A single histidine stands out among the glycines and mostly hydrophobic side chains of this helical site on a Rap1a immunity protein domain-containing protein.

Target: MKTWMAVGVVLAALQASGMVFADDGGDGVKFVKSCKGLLRYWDGKPSETDYDAGAMGYCVGVVHGVRGTLQILGGELKDDRLRVCLPDDYIEQAGVRAVVKYLDEHPEKLTSLVVSVTMLALRSSYPCK

Starting minibinder, 63 residues: MKKIKLTPKEKKELIKIAKKALDILLEELKKDRKDGGFGKYVLKGIYSGYKDVVNFFLELLES

Predicted structure:
């Protein structure tokens, strides 16, 4: 009983927090810029536009969260839409690079939700046979 | 987004697994932070990204 009540409160709080429309989460242009800045930082080549540490954190948080969730759910659901097949040498930098590549190749997706685009990007770079 | 057709039992179990998976991922990020990860502002960004991932997948699984 207490566990169900606690889970319900957590879910409601997470849902309400995710509904902030004026924040930074829905702008695909800002997202890809932040991911590019993060990649330059990892490559040792930062620029002045790369100093938005919060935006870079958001980029890796989304990519890491989506990747980990797809691995767990893909194993449980057996749904082709949720499956990714990562190589043994995968690191999260590669996932962020896949997101940047996908959005560069599909600029029409810049108006889509960044979580769903991240799913599409990882699916595009790491398909299962 | 096309809905996933699940039995009520499958839906309940997958929601539980998804919540567990997201908790595990958050704990992994906290460990990386302790080992000389990003600064305070980066950590707020990471948490915000995780929040949006959690909301997206919970809506997908509960729809």
């Amino acid at each position: 009983m207490k566990t169900w009540m606690a889970v319900g409160v957590v879910l409601a709080a997470l849902q309400a927090s995710g509904m902030v429309f004026a924040d930074d989460g829905g702008d695909g242009v800002k997202f890809v810029k932040s991911c590019k800045g993060l990649l330059r930082y990892w490559d040792g080549k930062p620029s002045e536009t790369d100093y938005d540490a919060g935006a870079m954190g958001y980029c890796v948080g989304v990519v890491h969260g989506v990747r980990g969730t797809l691995q767990i759910l893909g194993g449980e659901l057996k749904d082709d839409r949720l499956r990714v097949c990562l190589p043994d040498d995968y690191i999260e930098q590669a996932g962020v690079r896949a997101v940047v590549k996908y959005l560069d190749e599909h600029p029409e997706k810049l108006t889509s939700l960044v979580v769903s685009v991240t799913m599409l990007a990882l699916r595009s770079s790491y398909p299962c046979k | 987004m096309k809905k996933i057709k699940l039995t009520p039992k499958e839906k309940k179990e997958l929601i539980k697994i998804a919540k567990k998976a997201l908790d595990i991922l958050l704990e992994e990020l906290k460990k990386d932070r302790k080992d000389g990860g990003f600064g305070k502002y980066v950590l707020k960004g990471i948490y915000s990204g995780y929040k949006d991932v959690v909301n997206f997948f919970l809506e997908l699984l509960e729809s």

All structures and binding effects here were computed, not measured. Replacements always refer to the binder.

## Design 1

In p.Leu14Met/p.Glu28Tyr, both on helix 1, the old leucine had touched target Leu77 and the glutamate had grazed target His64. Predicted verdict: neutral, so the starting design stayed. In a shifted pose, Met14 met target Thr69 and Tyr28 found no lasting partner, apparently an even trade.

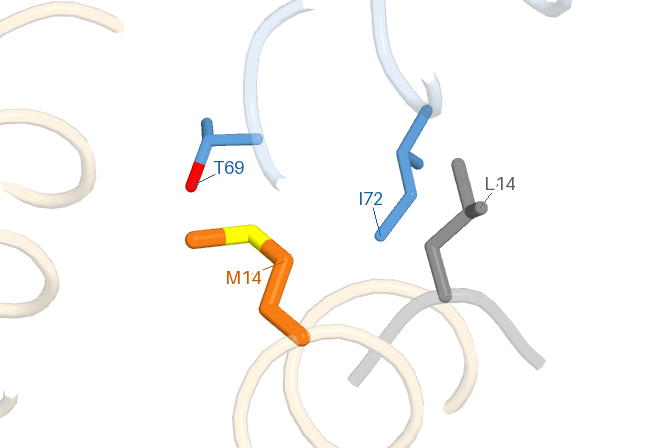
p.Leu14Met near target Thr69 and Ile72, with the old side chain gray, the new one orange and target residues blue. These views use one predicted model apiece and draw its polar contacts as dashes; some don't hold up in repeat predictions, and the text doesn't count them.

## Design 2

In p.Ile4Arg/p.Lys19Arg, the loop isoleucine had brushed target Asp79, Arg81 and Leu82, while the helix 1 lysine had no regular partner. The mutations spared predicted affinity and were not kept. Arg4 only skimmed target Leu77 and Arg19 stayed free, so little seemed at stake.

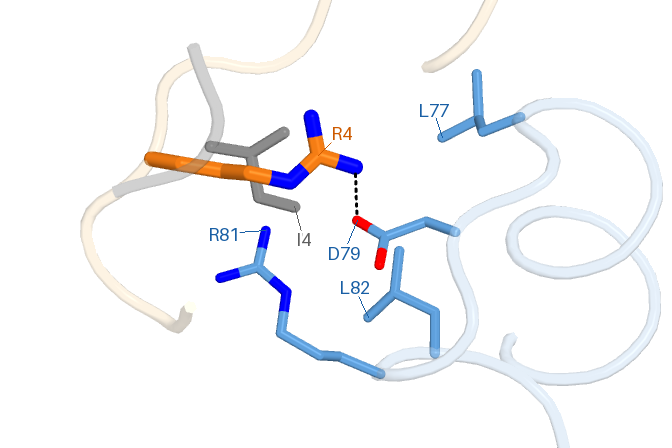
p.Ile4Arg with target Leu77, Asp79, Arg81 and Leu82.

## Design 3

The pair p.Gly45Ala/p.Glu62Leu changed two helix 2 residues: a glycine sharing a backbone hydrogen bond with target Tyr58, and a glutamate away from the interface. The changes decreased predicted affinity and were dropped. The pose was too uncertain to interpret. A methyl group might crowd such a close backbone approach, but neither replacement was tested alone.

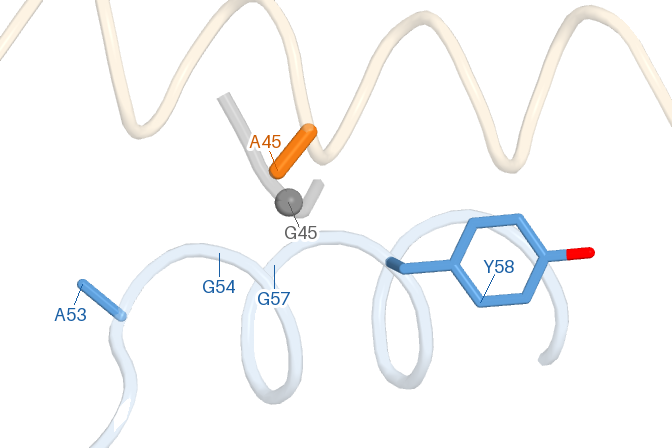
p.Gly45Ala with target Ala53, Gly54, Gly57 and Tyr58.

## Design 4

The helix 1 alanine replaced in p.Ala21Tyr had made no consistent contact. Predicted verdict: gain, making this the best design so far. Tyr21 reached target His64, while binder Tyr50 lost its hydrogen bond to that histidine. The pose shifted, bringing binder Leu6 onto target Leu73 and binder Phe38 onto target Ala53 and Met56. The added packing may have outweighed the lost bond.

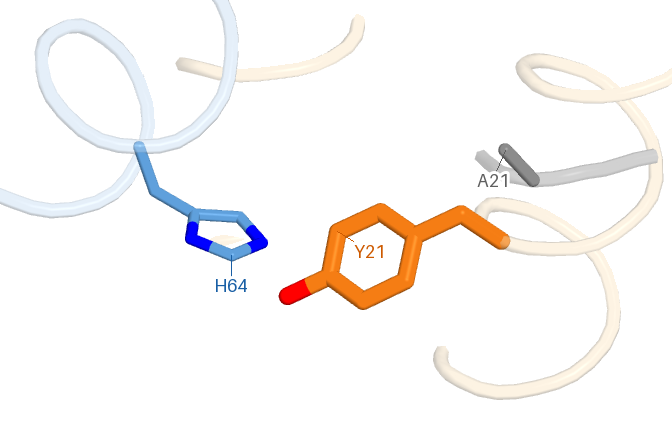
p.Ala21Tyr beside target His64.

## Design 5

Before p.Phe57Tyr, this helix 2 ring had rested on target Thr69, Leu73 and Met119. The mutation compromised predicted affinity and was discarded. Tyrosine kept all three partners, though binder Leu6 left target Leu73. Its hydroxyl probably paid a price for shedding water in a largely greasy patch.

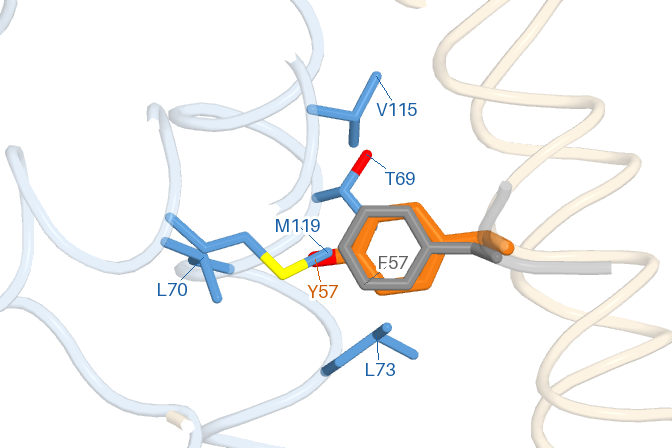
p.Phe57Tyr among target Thr69, Leu73 and Met119.

## Design 6

The helix 2 tyrosine in p.Tyr50Trp had lain against target His64 and Gly65. The change decreased predicted affinity, so tyrosine stayed. Trp50 hydrogen-bonded to the target Gly61 backbone but left Gly65, and binder Tyr21 came off target His64. The larger ring seemed to disturb the fit around the histidine.

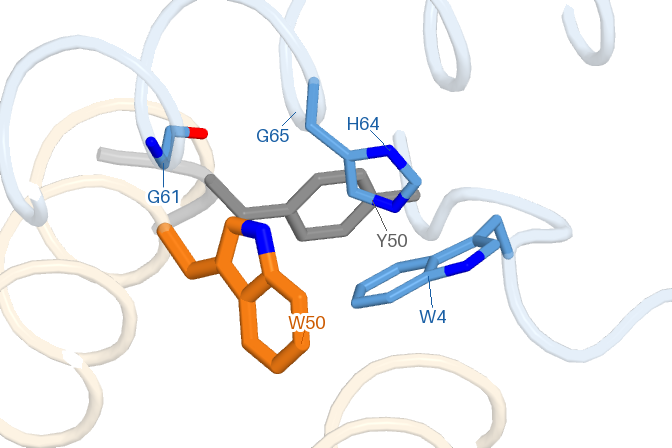
p.Tyr50Trp with target Gly61, His64 and Gly65.

## Design 7

With p.Tyr47Phe, a helix 2 residue touching target Leu14 lost its hydroxyl. Predicted verdict: loss, and it was not kept. Phe47 had no stable partner, and the backbone hydrogen bond between binder Ile46 and target Gly57 disappeared. That may have mattered, though the contacts did not show why the hydroxyl would support it.

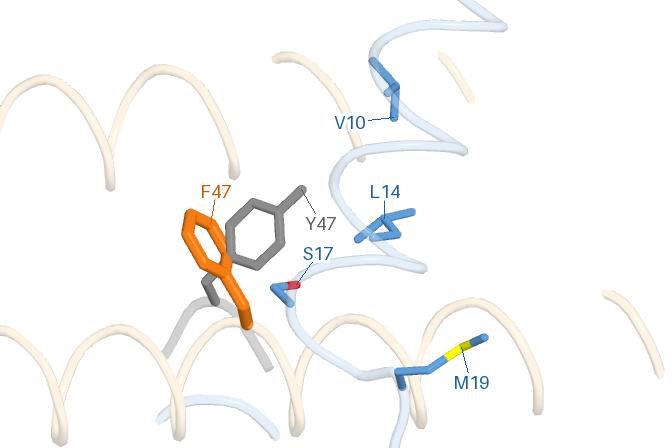
p.Tyr47Phe near target Val10, Leu14, Ser17 and Met19.

## Design 8

In p.Tyr21Glu/p.Leu58Met, the tyrosine had leaned on target His64, while the helix 2 leucine had no regular contact. The mutations spared predicted affinity, leaving the best design so far in place. Glu21 only grazed the histidine and Met58 remained unengaged. A ring at binder position 21 thus appeared dispensable, at least alongside Met58.

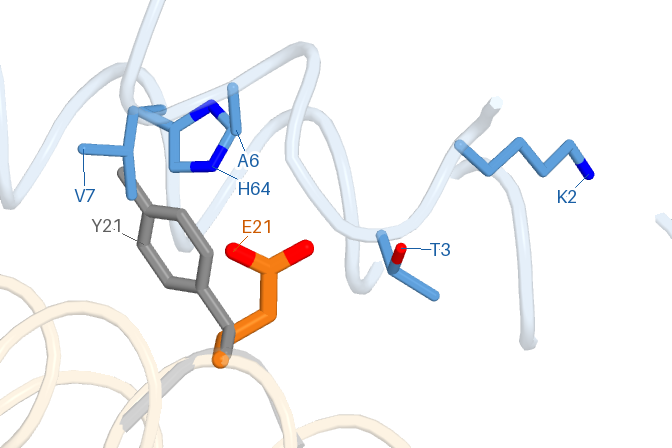
p.Tyr21Glu with target His64 and N-terminal residues including Lys2 and Thr3.

## Design 9

The helix 2 isoleucine in p.Ile46Glu had covered target Gly57, Val60 and Gly61, with a backbone hydrogen bond to Gly57. The change greatly increased predicted affinity and joined Tyr21 in the best design so far. Glu46 retained the bond and the contacts with target Gly57 and Val60. As the pose moved, binder Ile4 reached target Met119 and binder Tyr41 reached target Ala53. No salt bridge appeared, and the contacts did not explain so large an effect.

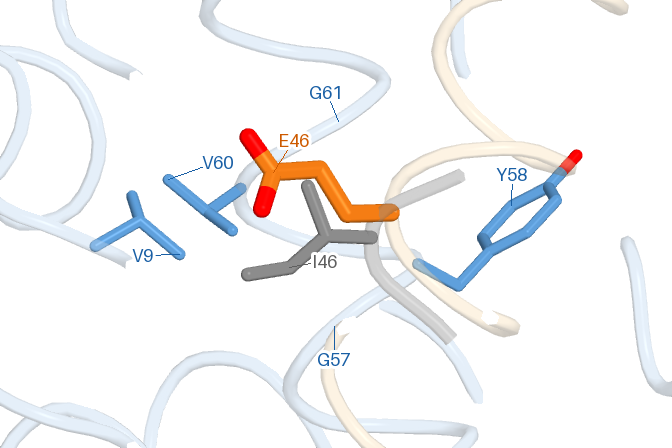
p.Ile46Glu against target Gly57, Tyr58, Val60 and Gly61.

## Design 10

Before p.Val42Gly/p.Glu46Trp, the helix 2 valine had touched target Ala53, and the glutamate target Gly57 and Val60. Predicted verdict: heavy loss, so both were dropped. Gly42 hardly reached the target, while Trp46 spread onto target Gly61 and His64, which binder Tyr21 left. Either a helix loosened by glycine or crowding by tryptophan could have been responsible.

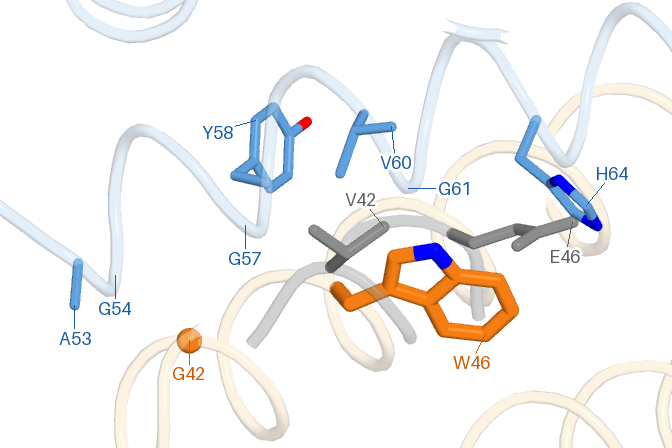
p.Val42Gly/p.Glu46Trp along target Ala53, Gly57, Val60, Gly61 and His64.

## Design 11

In p.Val53Asn/p.Phe56Met, both on helix 2, the valine had sat on target Val62, Gly65 and Val66, and the phenylalanine on target Val115. The mutations severely compromised predicted affinity and were discarded. Asn53 hydrogen-bonded to target Thr69 and the Gly65 and Val66 backbone, but left Val62. Met56 touched target Val115 and Ser116. Burying an amide among valines may have cost more than its bonds returned, though losing the ring could also have hurt.

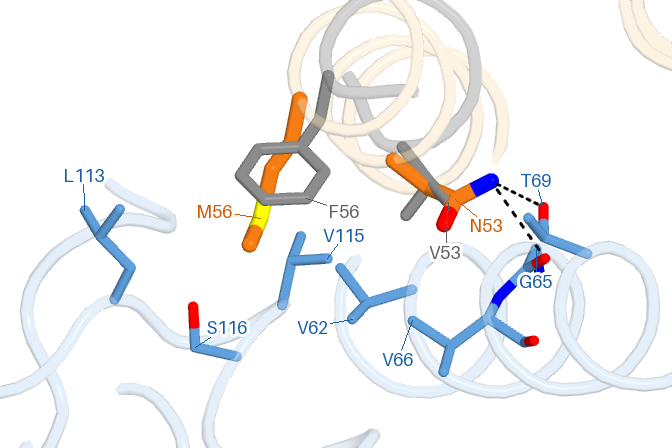
p.Val53Asn/p.Phe56Met with target Val62, Gly65, Val66, Thr69, Val115 and Ser116.

## Design 12

The pair p.Val42Tyr/p.Val53Ile enlarged two valines, the first touching target Ala53 and the second target Val62, Gly65 and Val66. The changes increased predicted affinity, and both were carried forward. Tyr42 stretched across target Leu38, Met56, Gly57 and Val60, while Ile53 added target Val115 to the old partners. Fuller hydrophobic packing was the likely reason, with each replacement's share unknown.

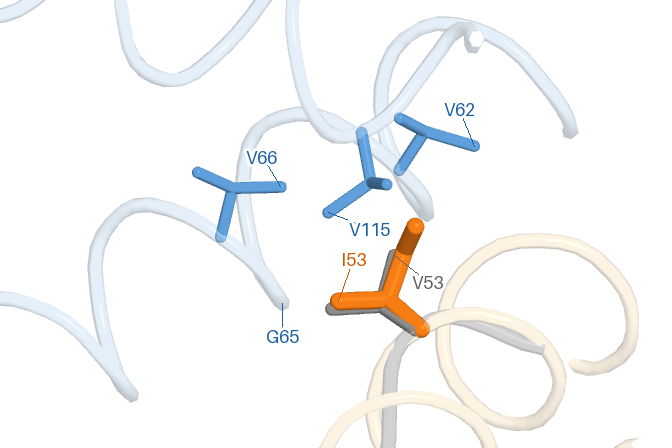
p.Val53Ile among target Val62, Gly65, Val66 and Val115.

## Design 13

In the N-terminal loop, p.Lys2Leu/p.Leu6Ala replaced an unengaged lysine and a leucine resting on target Leu73. Predicted verdict: gain, and the pair entered the best design so far. Leu2 settled on target Met119, Ala6 only brushed target Leu73, and binder Tyr21 gained a hydrogen bond to target His64. The new greasy contact, the shifted pose or both may have helped.

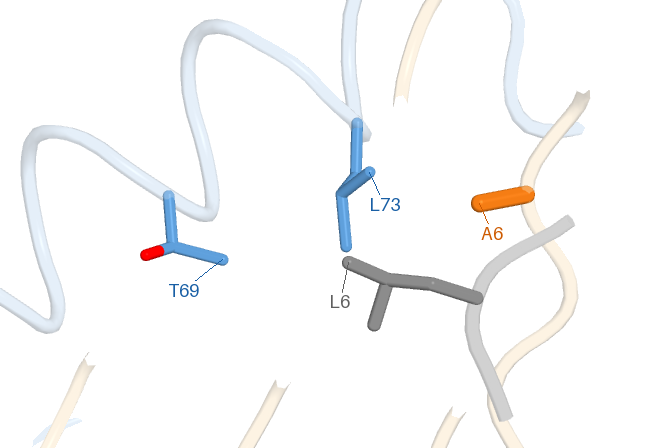
p.Leu6Ala near target Thr69 and Leu73.

## Design 14

Before p.Leu2Gln/p.Tyr50Arg, the leucine had touched target Met119 and the tyrosine target Gly61, His64 and Gly65. The mutations sharply compromised predicted affinity and were not kept. Gln2 disengaged, while Arg50 made a backbone hydrogen bond with target Gly61 but, like tryptophan earlier, left Gly65. Losing the leucine's packing, the flat ring or both probably did the damage.

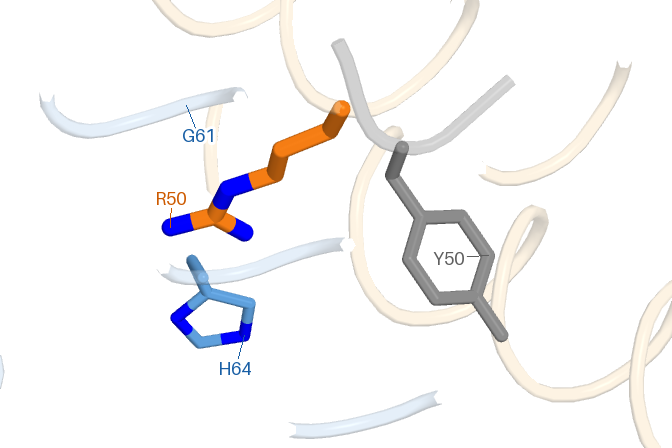
p.Tyr50Arg beside target Gly61 and His64.

## Design 15

The terminal methionine in p.Met1Val had no lasting partner. The change left predicted affinity about the same and was not adopted. Val1 merely skimmed target Arg81, suggesting a peripheral position.

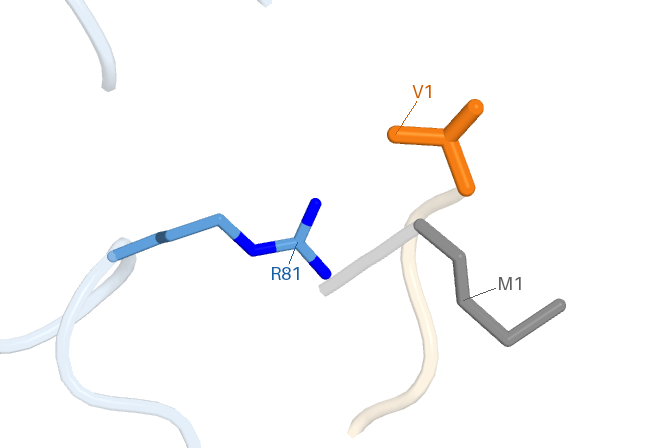
p.Met1Val near target Arg81.

## Design 16

The glycine in p.Gly37Lys sat in the loop between the helices, without steady target contact. Predicted verdict: heavy loss, so glycine stayed. Lys37 found no partner either, but the pose shifted and binder Glu10 and Glu13 left target Leu73 and Ile72, respectively. The turn may have needed backbone angles that glycine adopts most easily.

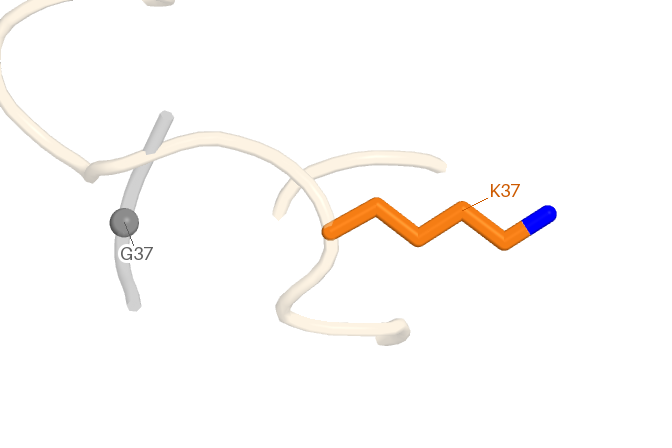
p.Gly37Lys, with no target residue close enough to draw.

## The resulting binder

Design 13 was best overall, carrying p.Lys2Leu/p.Leu6Ala/p.Ala21Tyr/p.Val42Tyr/p.Ile46Glu/p.Val53Ile. Its interface was modelled confidently, and its predicted binding was far better than the starting design's.

Final sequence: MLKIKATPKEKKELIKIAKKYLDILLEELKKDRKDGGFGKYYLKGEYSGYKDIVNFFLELLES

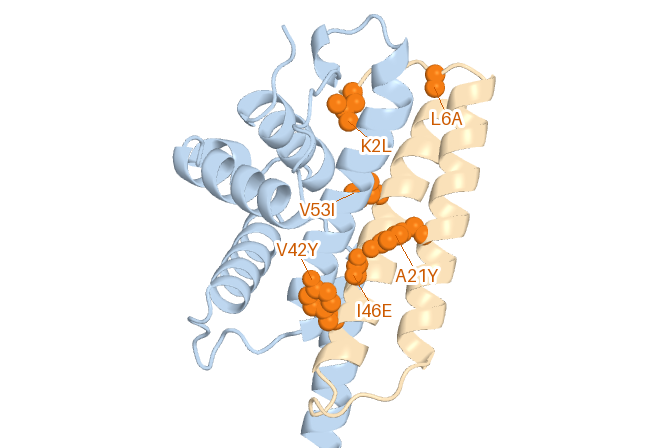
The final complex, with the target pale blue, the binder pale orange and side chains differing from the start as orange spheres.

## What the target wanted

The predictions favored an interface carried by helix 2. Binder Gly45 and Glu46 made backbone hydrogen bonds to target Tyr58 and Gly57, respectively, with binder Ser48 and Asp52 also against Tyr58. Glutamate clearly beat isoleucine at binder position 46, and tyrosine did best at 47 and 50, the latter lying over target Gly61, His64 and Gly65.

The best models also had broad hydrophobic coverage: binder Phe38 and Tyr42 around target Met56, Ile53 among the target's valines, and Phe56 and Phe57 on the target's Val115–Met119 patch. Binder Leu2 and Ile4 added to Met119, while helix 1 covered target Ile72 and, through Tyr21, His64.

The predictions argued against a hydroxyl at binder position 57, tryptophan at 50 and lysine in place of Gly37. Less certainly, since these came in pairs, they disfavored polar residues at 2 and 53, glycine at 42, alanine at 45, tryptophan at 46, arginine at 50 and methionine at 56. Extra hydrogen bonds did not reliably make up for lost packing.